Mutations at the interface of a nanobody and a bacterial monooxygenase

The target is an antibiotic biosynthesis monooxygenase from Bacillales, or possibly one domain of it, and the binder is a nanobody of 126 residues. All structures and effects described here are predictions from a structural model, and none has been verified by measurement.

Target sequence: MESIVITAILKPKENMADQLLTELNKVLEASRAEAGCLNYVLHQSIEDDTFVLHETWKDKGALESHVASQHYQEYRANTADLVARREVFKLKTV

Starting design: QVQLVESGGGLVQAGDSLRLSCAASGRTDDVLVSGWFRQALGKEREFVAVIIWSTGDAYYTDSVKGRFTISRDNAKNTVYLQMNSLKPEDTAVYYCAREQFVSSPSGRVEELEFYWGQGTQVTVSS

Predicted complex (target, then binder):
């Protein structure tokens, strides 16, 4: 049962950074409350409006429960039109 | 890379049933979840149901619990929404969603991709 590390990089569309931040804050609060969430941290670039999420999930089941949660699903639906570029990486610790 | 095609929508009477289908094509391996959203005229798109692909465990928004059932067929890469006891409040465009890991073109990094269907109209008259 190995932890799963996620890094998500989200570049908002022009003029959408404040709206995207609002949605990210909602999902961040709910995600940190999940029993399987070991870490969930949001950063914004100092140089532009790019956002970065660092997440650690207890195991595959925890990640699956997170992705199946209502707060995650609503977050993806509400941000679909706010994001110009989304890169999400499933990582292991080396 | 993945295309989602919804079907099964239509016009029905209150109390009727409908079954929606969503077939995935393209690079369909390593799926995590699939689900359904809906959007009524003038309202925000809302979560309806989701299924964890590996386990079959399903989750629903409160307003559809006991009436809607999500299921999947692994062999067909298809997710279904059985909608029973339909109400006028269920009138909406229903959208299929799917989330899966997909290898980058280089093959060195897996990426988590979210895919969205075109929608199918469900109309429930009183």

Residues are numbered sequentially along each chain, not by an antibody scheme. The starting design sits across a helical surface of the target and a nearby strand. On the helical side, binder L32 and V33 of CDR1 rest against target V67, while V33 and the CDR2 residues V50, I52 and Y59 gather around target A68. Binder S54 hydrogen-bonds to target E64, and framework residues F37, F47 and W116 cover target Q70, Q73 and A77.

In CDR3, binder E99 hydrogen-bonds to target Y72 and forms a salt bridge with target R76, against which binder F114 also lies. Binder F101 bridges target L63 and K90. Along the strand, binder V109 and E111 touch target F89, and binder L112 pairs its backbone with that of target V88.

1. Following E110A and F114E, the target is predicted to be bound about as well as by the starting design, which is retained. Binder E110 only grazes the strand, whereas A110 rests on target K90 and makes a backbone hydrogen bond with it. Binder E114 trades the phenylalanine's packing on target R76 for salt bridges with R76 and R86. Binder D30 also pairs with target K90, but some framework contact is lost, so gains and losses may cancel.

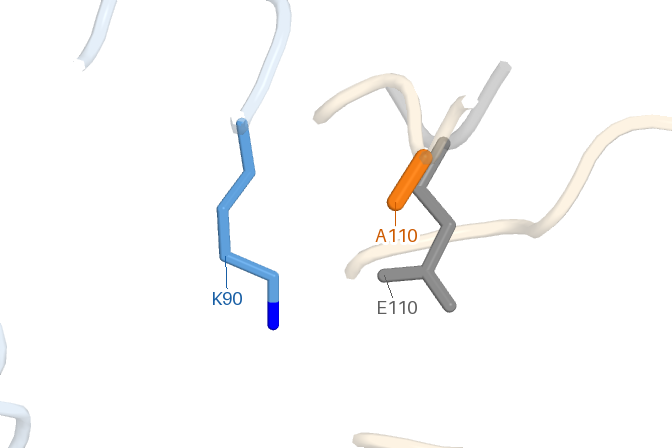
E110A beside target K90, with the old side chain in gray, the new one in orange and target residues in blue. These views use one predicted model apiece and draw its polar contacts as dashes; the text goes by what most predictions agree on, which may be fewer bonds.

2. V33Y with E99W appears to impair predicted binding severely. The model cannot place this mutant reliably, so its contacts are unknown. Binder V33 ordinarily fits against target V67 and A68, and binder E99 makes polar bonds to target Y72 and R76. Large aromatic rings could crowd either site, and tryptophan cannot form the salt bridge, but the two mutations cannot be judged separately.

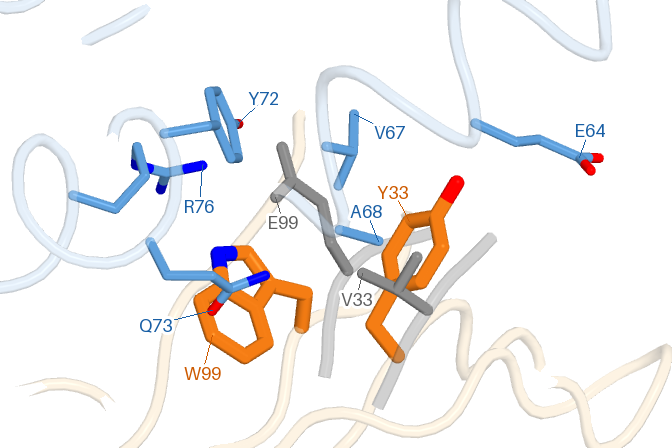
E99W and V33Y with target E64, V67, A68, Y72, Q73 and R76.

3. The I52R, S54K mutant is predicted to be a much stronger binder than the starting design, and becomes the best design so far. Binder R52 keeps the isoleucine's packing on target E64 and A68 and adds a hydrogen bond to target S65. Binder K54 gives up the serine's bond to target E64 and approaches the like charge of target K60, which now pairs with binder D30. Binder E99 loses its bridge to target R76, and binder W116 leaves target A77. The contacts point to the arginine, with its long aliphatic stem and polar tip, although this mutant does not isolate it.

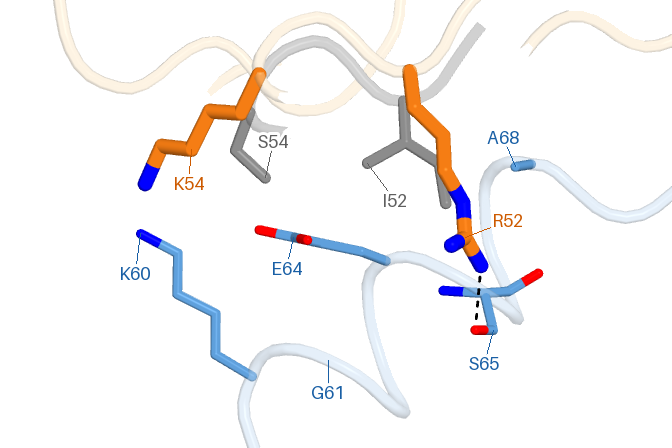
I52R and S54K with target K60, G61, E64, S65 and A68.

4. Versus the best design so far, the L32T, E99D mutant is probably a far weaker binder. No dependable complex emerges. In the parent, binder L32 lies against target L63 and V67, and binder E99 reaches target Y72 and R86. Both replacements are shorter, so either may fall short of its partners, even though aspartate preserves the charge.

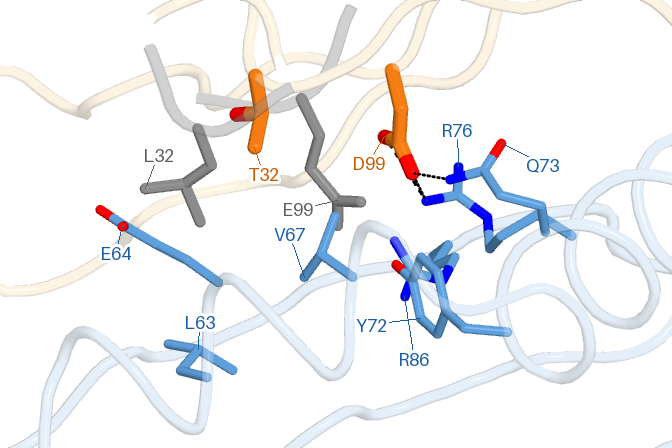
E99D and L32T with target L63, E64, V67, Y72, Q73, R76 and R86.

5. When E110D is introduced, the predicted complex is much weaker, and its arrangement is uncertain. In the best design so far, binder E110 holds target K90 through packing, a backbone hydrogen bond and a salt bridge. A side chain shorter by one methylene may reach the lysine less easily in this setting, but there is no reliable structure to confirm that.

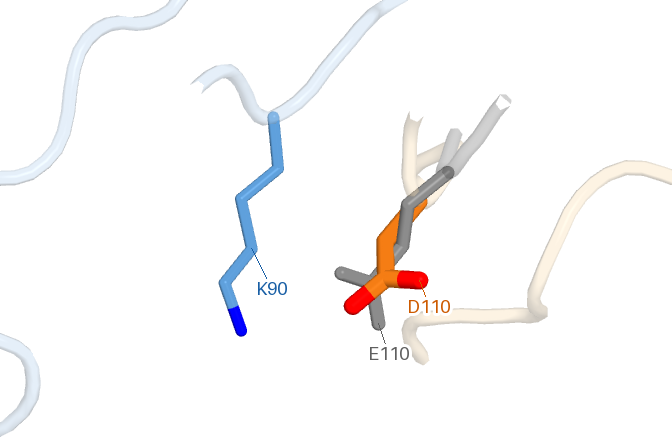
E110D beside target K90.

6. Following L112V, the target is expected to be bound less well than by the best design so far. Binder V112 retains both the backbone hydrogen bond and the packing with target V88, and binder L32 and F101 even gain contact with target E64 and K60, respectively. These contacts do not explain the decline.

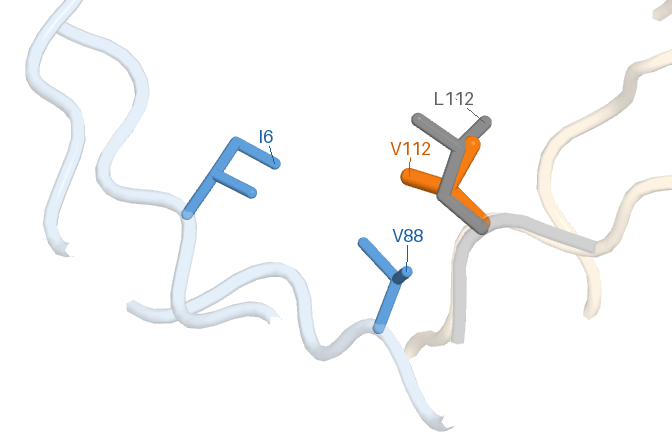
L112V with target I6 and V88.

7. D30R with V50N appears to reduce predicted binding greatly. Binder R30 loses the aspartate's salt bridge to target K60 and finds no lasting partner. Binder N50 replaces the valine's packing on target A68 and Q73 with a hydrogen bond to the A68 backbone. Farther away, binder E99 switches from target R86 to R76, and binder E110 loses its backbone bond to target K90. The charge reversal, the loss of nonpolar packing, or both could be responsible.

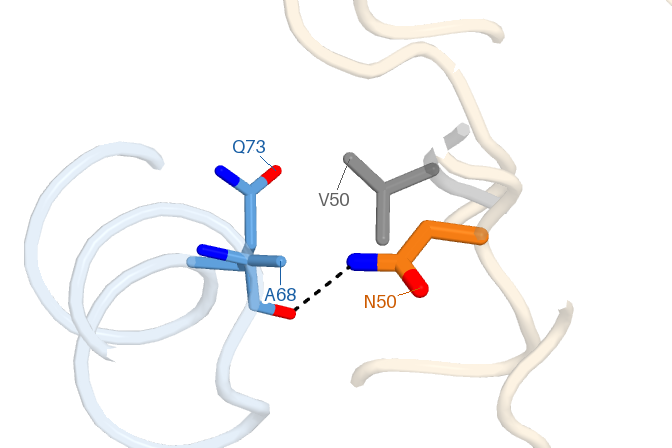
V50N with target A68 and Q73.

8. The L32G, Y59I mutant is predicted to be a far weaker binder than the best design so far. Its position on the target cannot be settled. Glycine removes the binder side chain that covers target L63 and V67 and may loosen CDR1, while isoleucine replaces the ring that rests on target A68. Position 32 has now been shortened in two poorly performing mutants, though never alone.

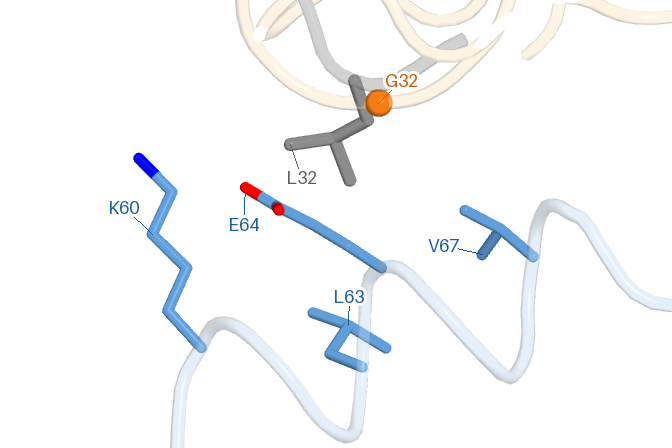
L32G, with the mutant laid onto the earlier design's pose, beside target K60, L63, E64 and V67.

9. Versus the best design so far, the R108Y mutant is probably much the weaker binder. Neither arginine nor tyrosine at this binder position touches the target consistently, and the only contact lost is between binder L32 and target V67. An indirect effect on the shape of CDR3 is possible, but the contacts leave the size of the loss unexplained.

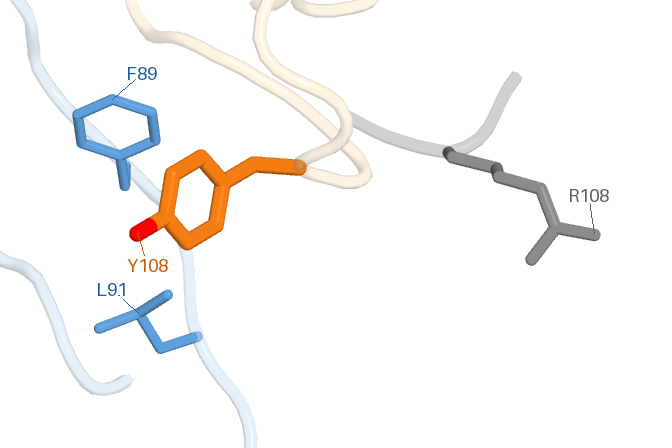
R108Y, with the old binder laid onto the new pose, beside target F89 and L91.

10. When F114S is introduced, the modelled complex is far weaker. Binder S114 hydrogen-bonds to target R76 and R86 but gives up the ring's packing on R76, and binder E99 shifts from R86 to R76. Glutamate was tolerated here in mutant 1, albeit alongside E110A. These arginines may therefore need either a broad surface to lie against or an opposite charge, and serine offers neither.

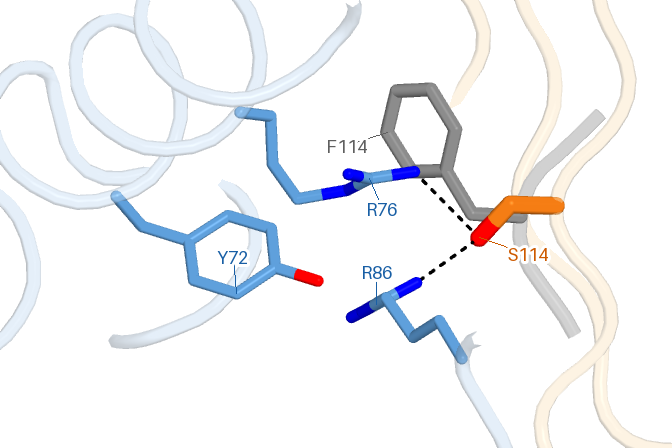
F114S with target Y72, R76 and R86.

11. Following D30N and V109T, the target is predicted to be bound far less well than by the best design so far. Neutral binder N30 no longer pairs with target K60, and binder T109, with a hydroxyl in place of a methyl, comes away from target F89. The bridge from binder E99 to target R86 also disappears. Both mutations preserve size while changing chemistry, and either may account for the loss.

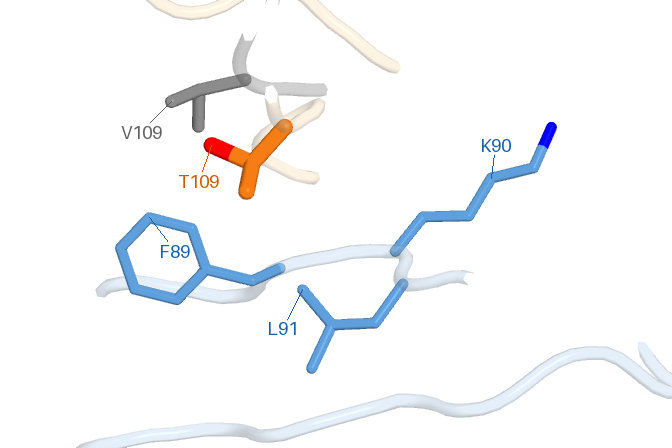
V109T with target F89, K90 and L91.

12. Y59T appears to improve predicted binding, and this mutant becomes the best design so far. Binder Y59 leans on target A68, which the threonine hardly reaches. Meanwhile, binder L32 gains contact with target E64 and binder F101 with target K60. Removing the ring may let the nanobody settle against the helix, but the same contacts arose in mutant 6 without benefit, so they are not a sufficient explanation.

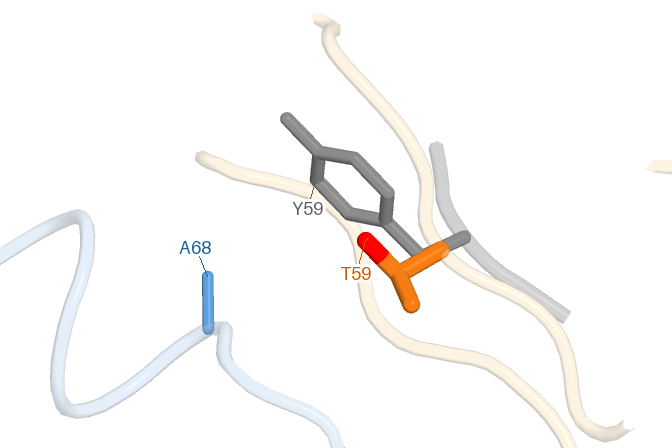
Y59T beside target A68.

13. The R52P mutant is expected to be a much weaker binder than the best design so far. In the parent, binder R52 forms a salt bridge with target E64, hydrogen-bonds to target S65 and the G61 backbone, and lies against E64 and A68. Proline keeps only the A68 contact, and binder F101 leaves target K60. The lost polar network is the likely cause, although proline may also distort CDR2.

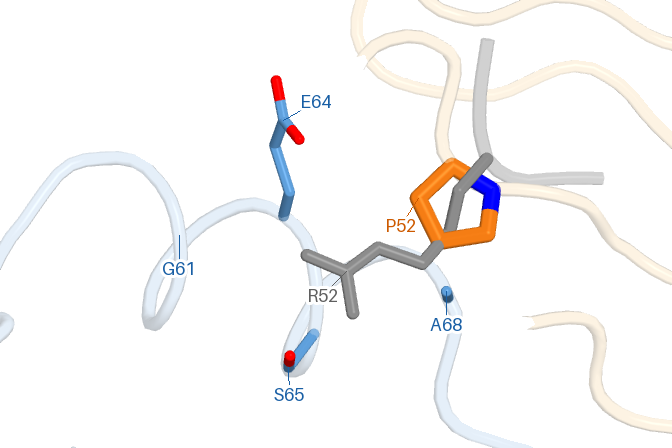
R52P with target G61, E64, S65 and A68.

14. Versus the best design so far, the L112Y mutant is probably a far poorer binder. Binder Y112 still touches target V88 but loses the backbone hydrogen bond that both leucine and valine maintain. Binder L32 also leaves target L63 and V67, and binder E99 leaves target R86. The large ring plausibly pushes CDR3 off the strand and unseats the wider interface.

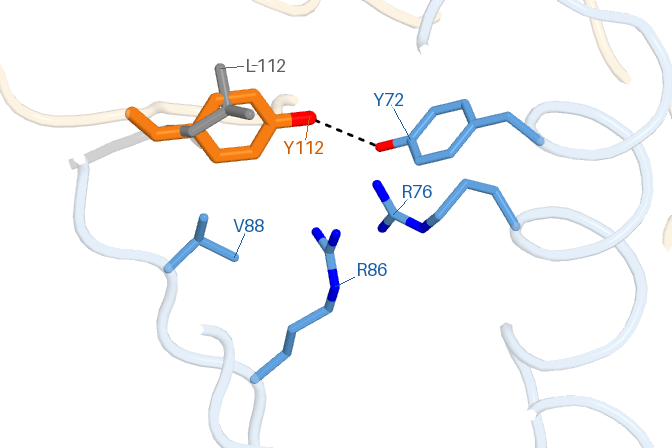
L112Y with target Y72, R76, R86 and V88.

15. When E110D and E111R are introduced, the predicted complex is tighter, and both mutations are carried forward. Binder D110 loses the salt bridge to target K90 but keeps the packing and backbone bond. Binder R111 still lies against target F89 and adds a salt bridge to target E87, which the former glutamate would tend to repel. Since E110D alone fared badly in mutant 5, the arginine is the likelier source of the gain, although the background now also includes Y59T.

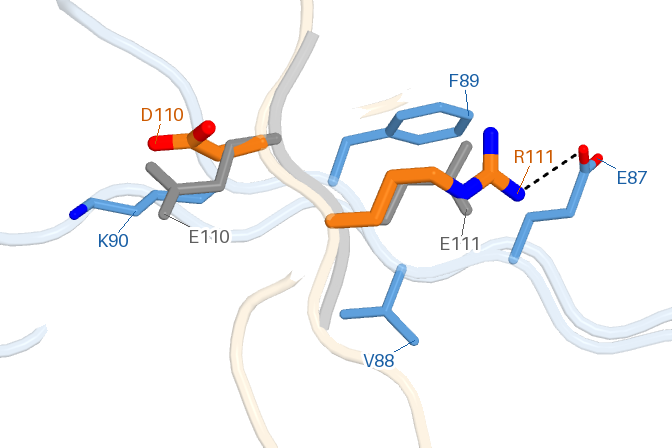
E110D and E111R with target E87, V88, F89 and K90.

16. Following K54S and L112V, the target is predicted to be bound about as well as by the best design so far, which is kept. Binder K54 has no regular partner, whereas S54 hydrogen-bonds to target E64. Binder V112 preserves the leucine's contacts with target V88, and binder R52 trades packing on target A68 for a bond to the G61 backbone. The penalty seen for valine in mutant 6 is not evident, so it may depend on context.

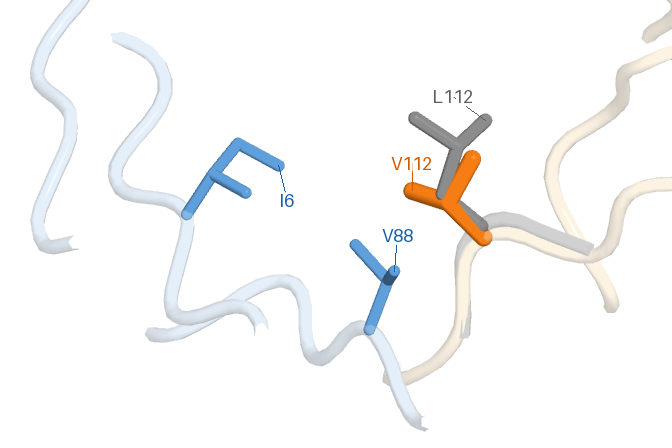
L112V with target I6 and V88.

17. K54S alone appears to have no appreciable effect on predicted binding, and is not adopted. Binder S54 again bonds to target E64, and binder R52 makes the same exchange of target A68 for G61. Because restoring the original serine costs essentially nothing, the gain in mutant 3 probably came mainly from I52R.

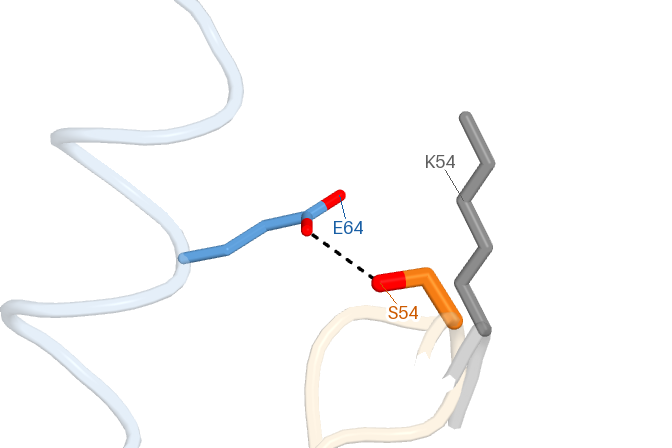
K54S beside target E64.

18. The V50Y, D110R mutant is predicted to be a far weaker binder than the best design so far. The model finds no trustworthy placement for it. Tyrosine may be too large for the space binder V50 occupies against target A68 and Q73, and arginine at binder position 110 would put a positive charge beside target K90. Either could disrupt the complex.

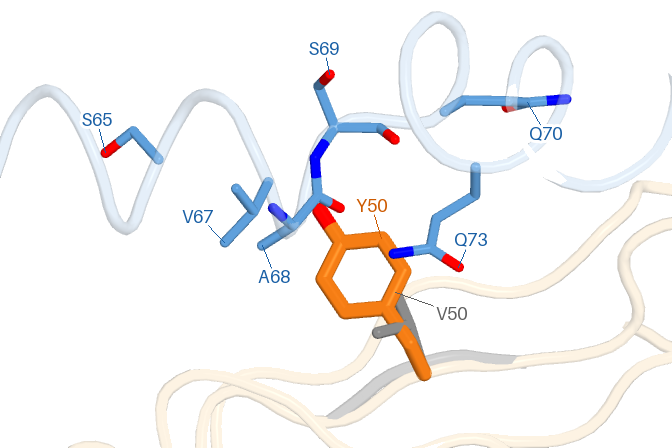
V50Y, with the mutant laid onto the earlier design's pose, beside target S65, V67, A68, S69, Q70 and Q73.

The best design overall is mutant 15, which carries I52R, S54K, Y59T, E110D and E111R. It is predicted to bind far better than the starting design, and its interface is modelled with confidence.

Final design: QVQLVESGGGLVQAGDSLRLSCAASGRTDDVLVSGWFRQALGKEREFVAVIRWKTGDATYTDSVKGRFTISRDNAKNTVYLQMNSLKPEDTAVYYCAREQFVSSPSGRVDRLEFYWGQGTQVTVSS

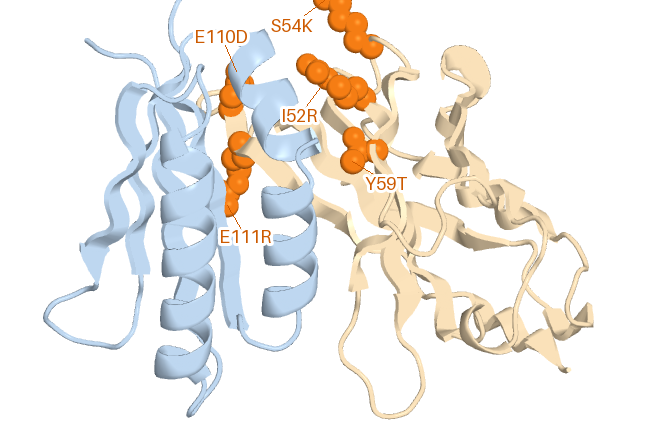
The whole final complex, with the target in pale blue, the binder in pale orange and the side chains that differ from the start as orange spheres.

On the helical surface of this target, the predictions favor an arginine at binder position 52, reaching target E64 and S65, and a small threonine over tyrosine at binder position 59. Lysine and serine serve equally at binder position 54. Phenylalanine suits binder position 114, against target R76, and glutamate may be an alternative. The best design also keeps nonpolar binder L32, V33, V50 and F101 against the helix around target L63, V67 and A68, with acidic binder D30 facing target K60 and binder E99 facing target Y72 and R86. The evidence for these is less direct, since F101 was never mutated and the others only in pairs.

Along the strand, the predictions favor backbone pairing with target V88 and K90, a moderately sized aliphatic residue such as leucine at binder position 112, and nonpolar contact with target F89. They also favor arginine at binder position 111, opposite target E87, accompanied by aspartate at 110. Among binder changes, they disfavor proline at 52, serine at 114, tyrosine at 108 or 112, and aspartate at 110 without the neighboring arginine. More tentatively, they argue against shortening binder residue 32 or 99, placing large rings at 33, 50 or 99, and setting positive charges opposite target K60 at position 30 or target K90 at position 110.